# A Minibinder for an Aldehyde-Activating Protein

The target is an aldehyde-activating protein from Pseudomonadota.

Target sequence: MTGILRGGCLCGGTAYELRGERRPVVACHCVQCRKTSGHYVAATQVAADEAVITGDTLTWFRSSDIAERGFCSVCGSNLFWRKFGSDRLSVWAGTIDGPTGLRMESQLYPESAGDYYDLPDVPSIEQATLK

Starting binder sequence: GNPHDEQYAKQEAKVMKILVKKSPRLRERLKGVSDKDLDKLIAKLYKGNKTYADRHKIVADARGKAVADDMLALMKEVDRLMGP

Co-folded model of the target and the binder:
Amino acid sequence: MTGILRGGCLCGGTAYELRGERRPVVACHCVQCRKTSGHYVAATQVAADEAVITGDTLTWFRSSDIAERGFCSVCGSNLFWRKFGSDRLSVWAGTIDGPTGLRMESQLYPESAGDYYDLPDVPSIEQATLK
Amino acid sequence: GNPHDEQYAKQEAKVMKILVKKSPRLRERLKGVSDKDLDKLIAKLYKGNKTYADRHKIVADARGKAVADDMLALMKEVDRLMGP
Repeated sequence: MTGILRGGCLCGGTAYELRGERRPVVACHCVQCRKTSGHYVAATQVAADEAVITGDTLTWFRSSDIAERGFCSVCGSNLFWRKFGSDRLSVWAGTIDGPTGLRMESQLYPESAGDYYDLPDVPSIEQATLK
Repeated sequence: GNPHDEQYAKQEAKVMKILVKKSPRLRERLKGVSDKDLDKLIAKLYKGNKTYADRHKIVADARGKAVADDMLALMKEVDRLMGP
């Protein structure tokens, strides 16, 4: 049986259940991820129709022409990313309650990393995809 | 356009080309298509913010439905791989 992962924002105003297969965790060092999180982002992903989101504080910020970022309007927790037209929902792994059973396996935009940290020891998405 | 979105689209196109070249069925079905023509097709798919239906039609018109069906499955894999 595939287990359900539960999580949400700091204050509890937004919560979710992830009921489908989770993608391995991807680190993203792009400037938008760094500015919205205060560091790089570590995210998993599910089919959007296999996530159940509850509560009334979820707010979407249209961060570009192609994507929006979900956050809690009360506590400011960043939770989600989604590309318009995609059937996928990205979920910040750090907002999942308890053990995740997930590992970080790749990274995006390592060339945009901040100067204050070493990159995770995982391949870029291009390198991982070539394999 | 937004430079961040353009960088994302370029990354999508790179991942898509890798997946196409790794697919034995698409390698066979695209035998005789130059790398230059493949690059142009993929770039067209990721220019702007097209729907899956729009992209499927573009491929079907250019290379036929069987190629379009195979490439649609890979476009969904690109969305799974890409993005935080």

All structures and binding effects described here were computed; none of them was measured.

## The first helix

The first mutant carried Q to N at position 7 and Y to L at position 8, both in the binder's helix 1. After these mutations, the predicted affinity for the target was lower than the baseline's, here the starting design. Y8 had lain against the target's I66, W81 and K83, while L8 kept only I66. N7, one carbon shorter than Q7, had little left of the contact with the target's Y109. A new salt bridge between the binder's D79 and the target's K83 did not make up the difference. The likely reason is the loss of a broad aromatic side chain that could cover several target residues at once. The baseline stayed as it was.

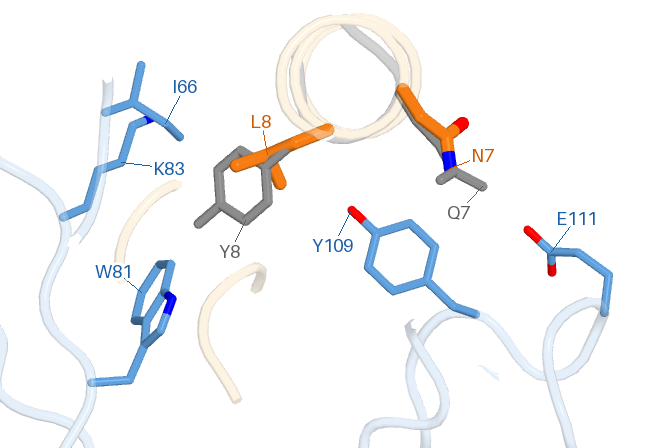
Y8L and Q7N in the binder, with the old side chains in gray, the new ones in orange and target residues I66, W81, K83, Y109 and E111 in blue. Dashes in these pictures mark polar contacts in a single prediction; the text goes by what most predictions agree on, which may be fewer bonds.

The next mutant paired H to R at position 4 with I to V at position 18, near the two ends of helix 1's contact with the target. In the binder, this pair was predicted to weaken binding to the target by a large margin. Yet the contacts looked much the same: R4 still touched the target's Q32 and added V31, and V18 still rested on T129 and L130. Valine is smaller than isoleucine and may fill that site less well, but the contacts alone do not explain so large a drop. The baseline was kept.

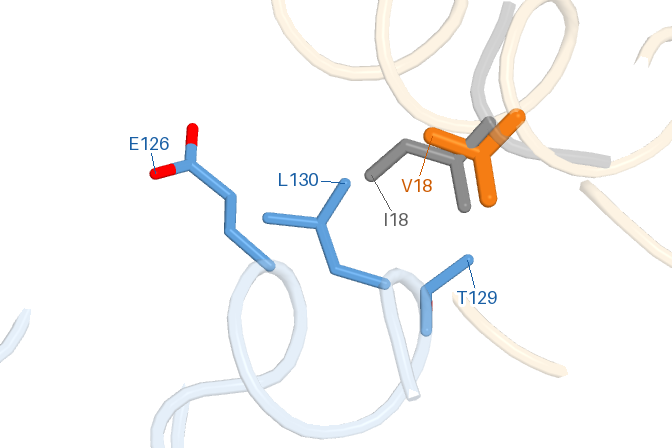
I18V in the binder, beside target residues E126, T129 and L130.

## Helix 1 together with helices 4 and 5

Here E to P at position 12, in helix 1, and L to F at position 81, at the end of helix 5, were evaluated together, and the resulting mutant was predicted to be a much looser binder of the target than the baseline. E12 had formed a salt bridge with the target's K83, which P12 cannot do. F81 left the target's I125 and sat against R23 instead. Y8 also lost I66 and W81. Proline fits poorly inside a helix, so a disturbed helix 1 is a plausible cause, though the share owed to F81 is unknown. Neither mutation was carried forward.

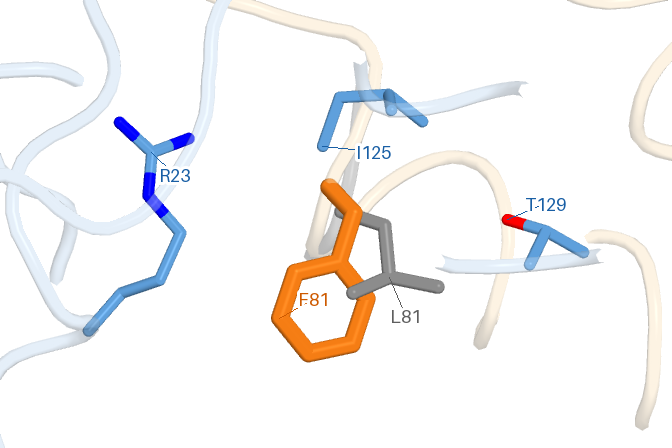
L81F in the binder, beside target residues R23, I125 and T129.

The following mutant combined D to E at position 5, in helix 1, with Y to L at position 52, in helix 4. With both applied, binding to the target was presumably reduced. D5's side chain had hydrogen-bonded to the target's S64 and to the backbone of D65, and had also touched I66. E5 kept the bond to the D65 backbone but lost the one to S64 and the contact with I66. L52 had less contact than Y52, which was itself only marginal at this stage. Glutamate has the same charge as aspartate but is longer, so the shorter acid probably suits this spot better. The baseline did not change.

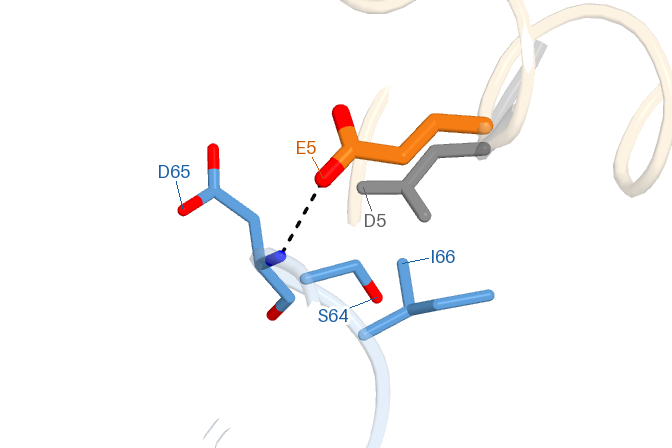
D5E in the binder, beside target residues S64, D65 and I66.

## The middle of helix 1, and the loop before helix 4

Q to K at position 11, in helix 1, came with M to V at position 75, in helix 5; for this mutant the model predicted a gain in affinity. Q11 had merely rested against the target's E126. K11 formed salt bridges with both E111 and E126 and also touched Y109. Position 75 had no steady target contact before or after, so any effect of V75 would have to be indirect. A positive side chain between two target glutamates is the likeliest source of the gain, although the pair was not separated. Both mutations were carried forward, and this mutant became the baseline.

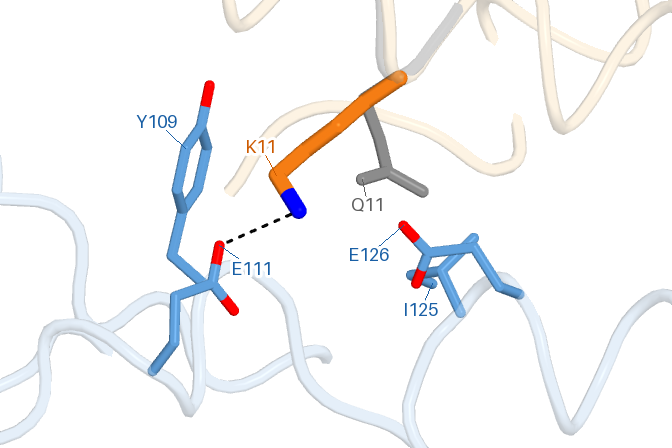
Q11K in the binder, beside target residues Y109, E111, I125 and E126.

On that new baseline, I to Y at position 18 was joined by R to Q at position 80, in helix 5. The model predicted that this pair would greatly weaken the interface with the target. Y18 lost the steady contact that I18 had made with T129 and L130. R80 had lain against the target's R88, with its backbone bonded to R23; Q80 instead reached C30, Y109 and S112. The whole binder had shifted on the target, so these are changes of placement as much as of chemistry, and neither mutation can be singled out. The baseline stayed.

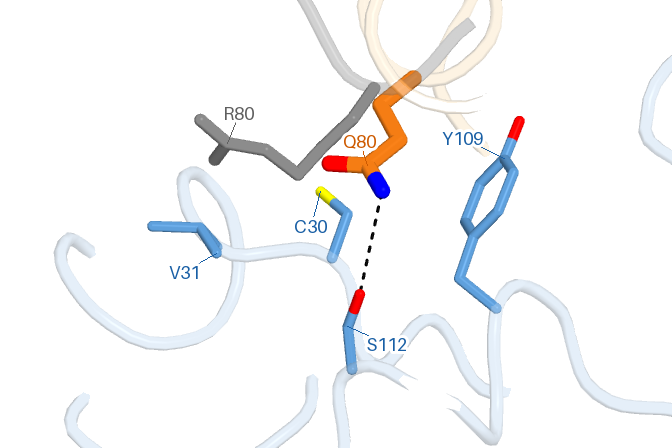
R80Q in the binder, with the old binder laid onto the new pose, beside target residues C30, V31, Y109 and S112.

The next mutant had N to V at position 49, in the loop before helix 4, and R to Y at position 63, within helix 4. After these mutations, the predicted affinity for the target was higher. N49's side chain had hydrogen-bonded to the backbone of the target's D65. V49 gave that up and lay against I66 and F84. Residue 63 had no steady target contact in either form. The improvement probably reflects a nonpolar side chain meeting two nonpolar target residues, though Y63 was not tested apart from it. Both mutations were kept, giving a new baseline.

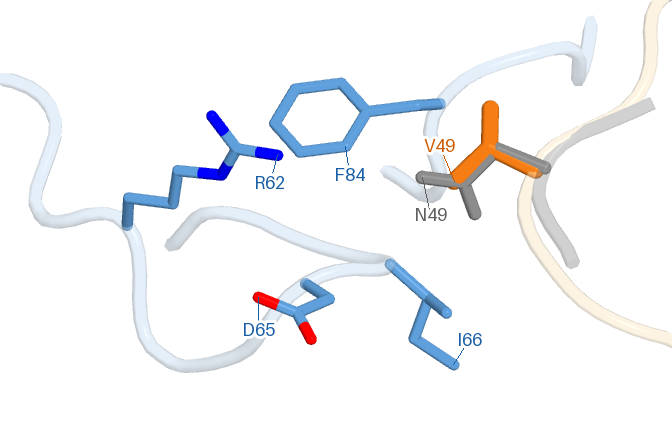
N49V in the binder, beside target residues R62, D65, I66 and F84.

## The C-terminal end and position 52

D to H at position 5 was then combined with P to F at position 84, the binder's last residue. In the binder, this pair was predicted to weaken binding to the target severely. H5 kept I66 but lost the hydrogen bonds to S64 and D65. F84 gained contacts with C28 and L108, yet its backbone no longer bonded to R23, and the neighboring M82 lost its backbone bonds to R23 and Q45. Phenylalanine is bulkier than proline and may have pushed the chain end out of place. The baseline was unchanged.

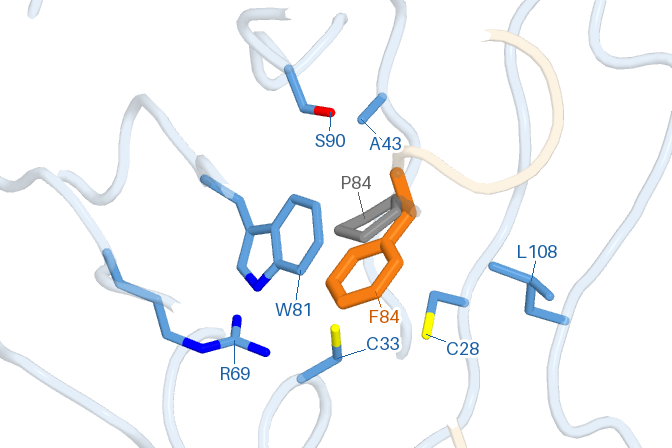
P84F in the binder, beside target residues C28, C33, A43, R69, W81, S90 and L108.

P to F at position 84 was evaluated again, this time with Y to L at position 52, and the result was predicted to be a far looser binder of the target than the baseline. In the current baseline, Y52 touched S86 and D87 and its side chain hydrogen-bonded to D87; L52 had no steady contact, and leucine cannot form such a bond. At the chain end, the same backbone bonds to R23 and Q45 disappeared as with the previous F84. That repeat points to F84 as a problem, but its partner mutation also cost contacts each time. Nothing was carried forward.

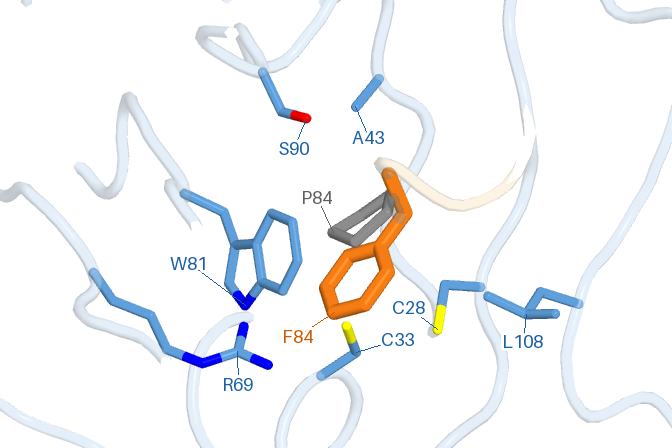
P84F in the binder, in the mutant that also has Y52L, beside target residues C28, C33, A43, R69, W81, S90 and L108.

L to M at position 19, in helix 1, was next tried with L to V at position 81. With both applied, binding to the target was presumably maintained, at about the baseline's level. M19 still lay against T129, as L19 had. L81 had only marginal contacts, and V81 kept most of them. Exchanging one nonpolar side chain for another of roughly similar size seems to be tolerated at these two places. With no gain, the baseline remained.

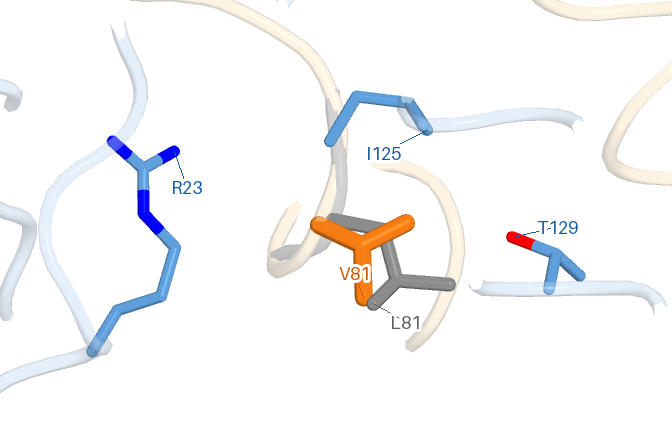
L81V in the binder, beside target residues R23, I125 and T129.

The next mutant held Y to N at position 52 and G to M at position 83, in the C-terminal loop; its predicted affinity showed a loss. M83 kept the backbone bond to R23, added one to Q45, and touched W81 and R88. N52, however, had no steady contact, and V49 lost both I66 and F84. Asparagine is polar but much smaller than tyrosine, which may be why it did not replace Y52's contacts. More contact at position 83 did not rescue the mutant, and the baseline stood.

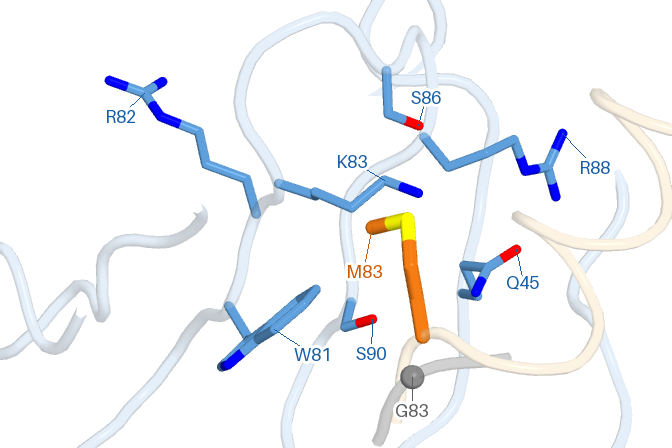
G83M in the binder, beside target residues Q45, W81, R82, K83, S86, R88 and S90.

## D5 and its partners in helix 1

D to I at position 5 was paired with I to Y at position 18. The model predicted that the two together would weaken the interface with the target by a large margin. I5 touched S64 and I66 but could form none of D5's side-chain hydrogen bonds. Y18 this time held T129 and L130 and even bonded to the backbone of T129 and K131, so loss of contact there cannot be the explanation. Y8 lost its contact with W81 as well. The missing polar side chain at position 5 is one probable contributor. The baseline was retained.

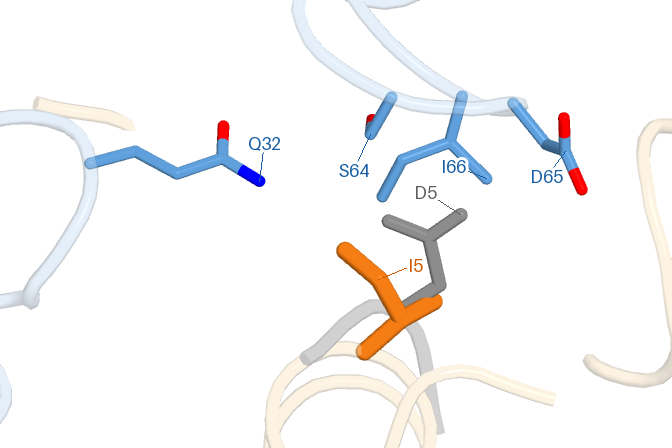
D5I in the binder, beside target residues Q32, S64, D65 and I66.

Another mutant joined D to L at position 5 with K to Q at position 22, near the end of helix 1. After these mutations, the predicted affinity for the target was lower. L5 rested on D65 and I66 without hydrogen bonds. Q22 still bonded to the target's backbone, at T129 and L130 rather than T129 and K131. As with I5, a nonpolar side chain probably could not satisfy the polar groups around S64 and D65. The baseline was not replaced.

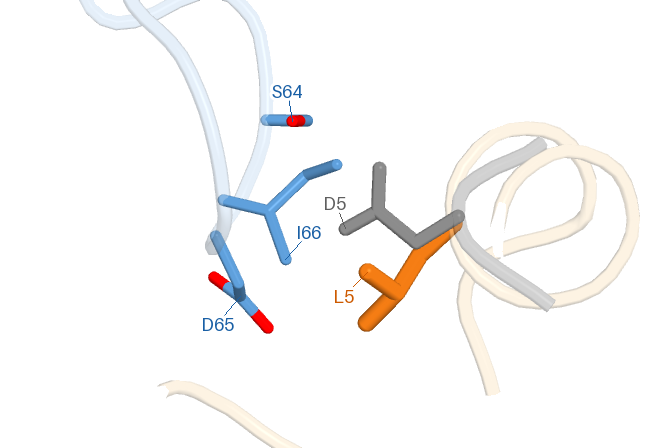
D5L in the binder, beside target residues S64, D65 and I66.

## The end of helix 5 and the N-terminal loop

D to E at position 79, in helix 5, was combined with P to N at position 84. In the binder, these mutations were predicted to weaken binding to the target greatly. E79 kept its backbone bond to Q45 and gained a hydrogen bond to S86, but its negative charge now lay close to that of D87. N84 lost C33, W92 and the backbone bond to R23, and M82 again lost its bonds to R23 and Q45. The loosened chain end is the likelier cause, though E79 may have added to it. The baseline stayed.

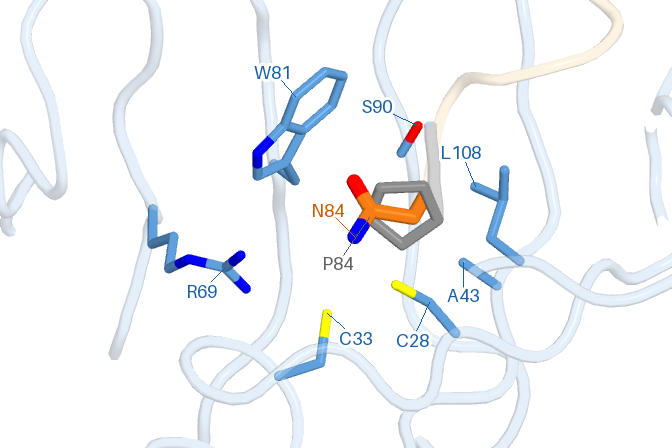
P84N in the binder, beside target residues C28, C33, A43, R69, W81, S90 and L108.

N to T at position 2, in the N-terminal loop, was evaluated with D to Y at position 79, and the mutant was predicted to be a looser binder of the target than the baseline. N2 had scarcely met the target, and T2 had no steady contact. Y79 kept the bond to Q45 and spread over K83, G85 and S86, but V49 lost F84 and Y52 lost S86 along with its bond to the D87 backbone. The bulkier tyrosine may have crowded these neighbors. Neither mutation was kept.

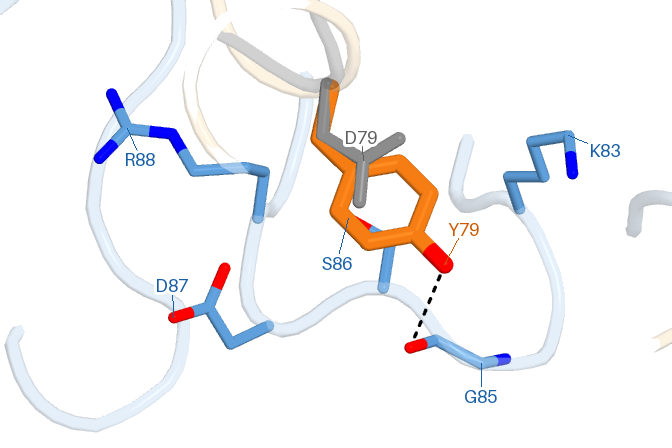
D79Y in the binder, beside target residues K83, G85, S86, D87 and R88.

A further mutant had N to Q at position 2 and E to V at position 12. With both applied, binding to the target was presumably reduced. Q2 remained marginal, now near D65. V12, having no charge, lost the salt bridge to K83, which is the likeliest reason for the drop. D79 picked up a salt bridge to K83 instead, but Y8 lost W81 and its backbone bond to Y109. The baseline was left in place.

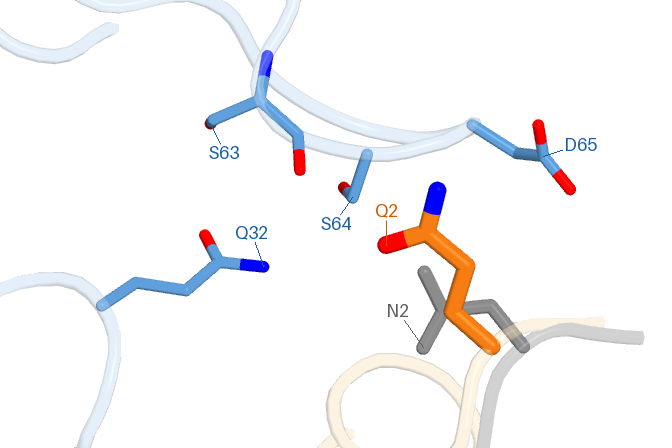
N2Q in the binder, beside target residues Q32, S63, S64 and D65.

## What this target wants from a binder

The best design overall is the mutant with N49V and R63Y, built on the one with Q11K and M75V. It is predicted to bind far better than the starting design.

Final binder sequence: GNPHDEQYAKKEAKVMKILVKKSPRLRERLKGVSDKDLDKLIAKLYKGVKTYADRHKIVADAYGKAVADDMLALVKEVDRLMGP

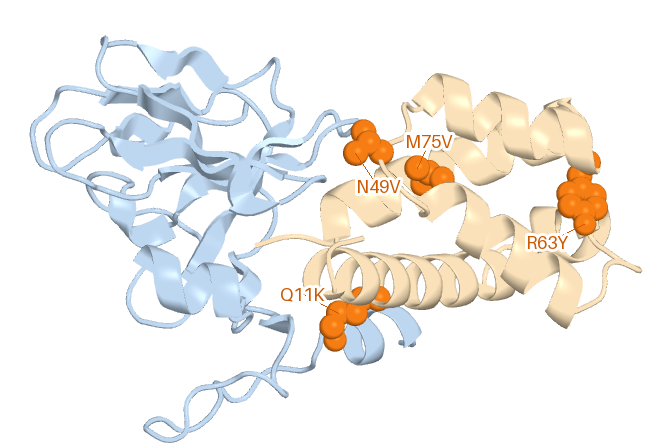
The whole final complex, with the target in pale blue, the binder in pale orange and the side chains that differ from the start as orange spheres.

The predictions favor a helix 1 that matches the target's charges. Position 11 calls for a positive side chain facing E111 and E126, and position 12 for a negative one facing K83; both mutants without E12 fared worse. Position 5 seems to need aspartate itself, since glutamate, histidine, isoleucine and leucine all appeared in losing mutants, though always with a second mutation. Position 8 seems to want a large aromatic residue that can cover I66, W81 and K83.

Around I66 and F84, a compact nonpolar residue at position 49 is favored. Position 52 is best left as tyrosine, which can both touch and hydrogen-bond near D87; leucine and asparagine each lost those contacts. At position 18, isoleucine is the safest choice, though the contacts explain its advantage only in part. Positions 19 and 81 appear to accept modest nonpolar swaps.

The C-terminal end depends on backbone hydrogen bonds to R23, Q45 and S90. Proline at position 84 is favored, as every mutant with phenylalanine or asparagine there was predicted to be much worse and lost several of those bonds. Aspartate at position 79 also looks worth keeping, on less certain evidence.

Above all, new contacts should not be counted in isolation. D79 gained a salt bridge to K83 in several mutants that were still predicted to bind less well, so a gain in one place is best judged by what it costs elsewhere.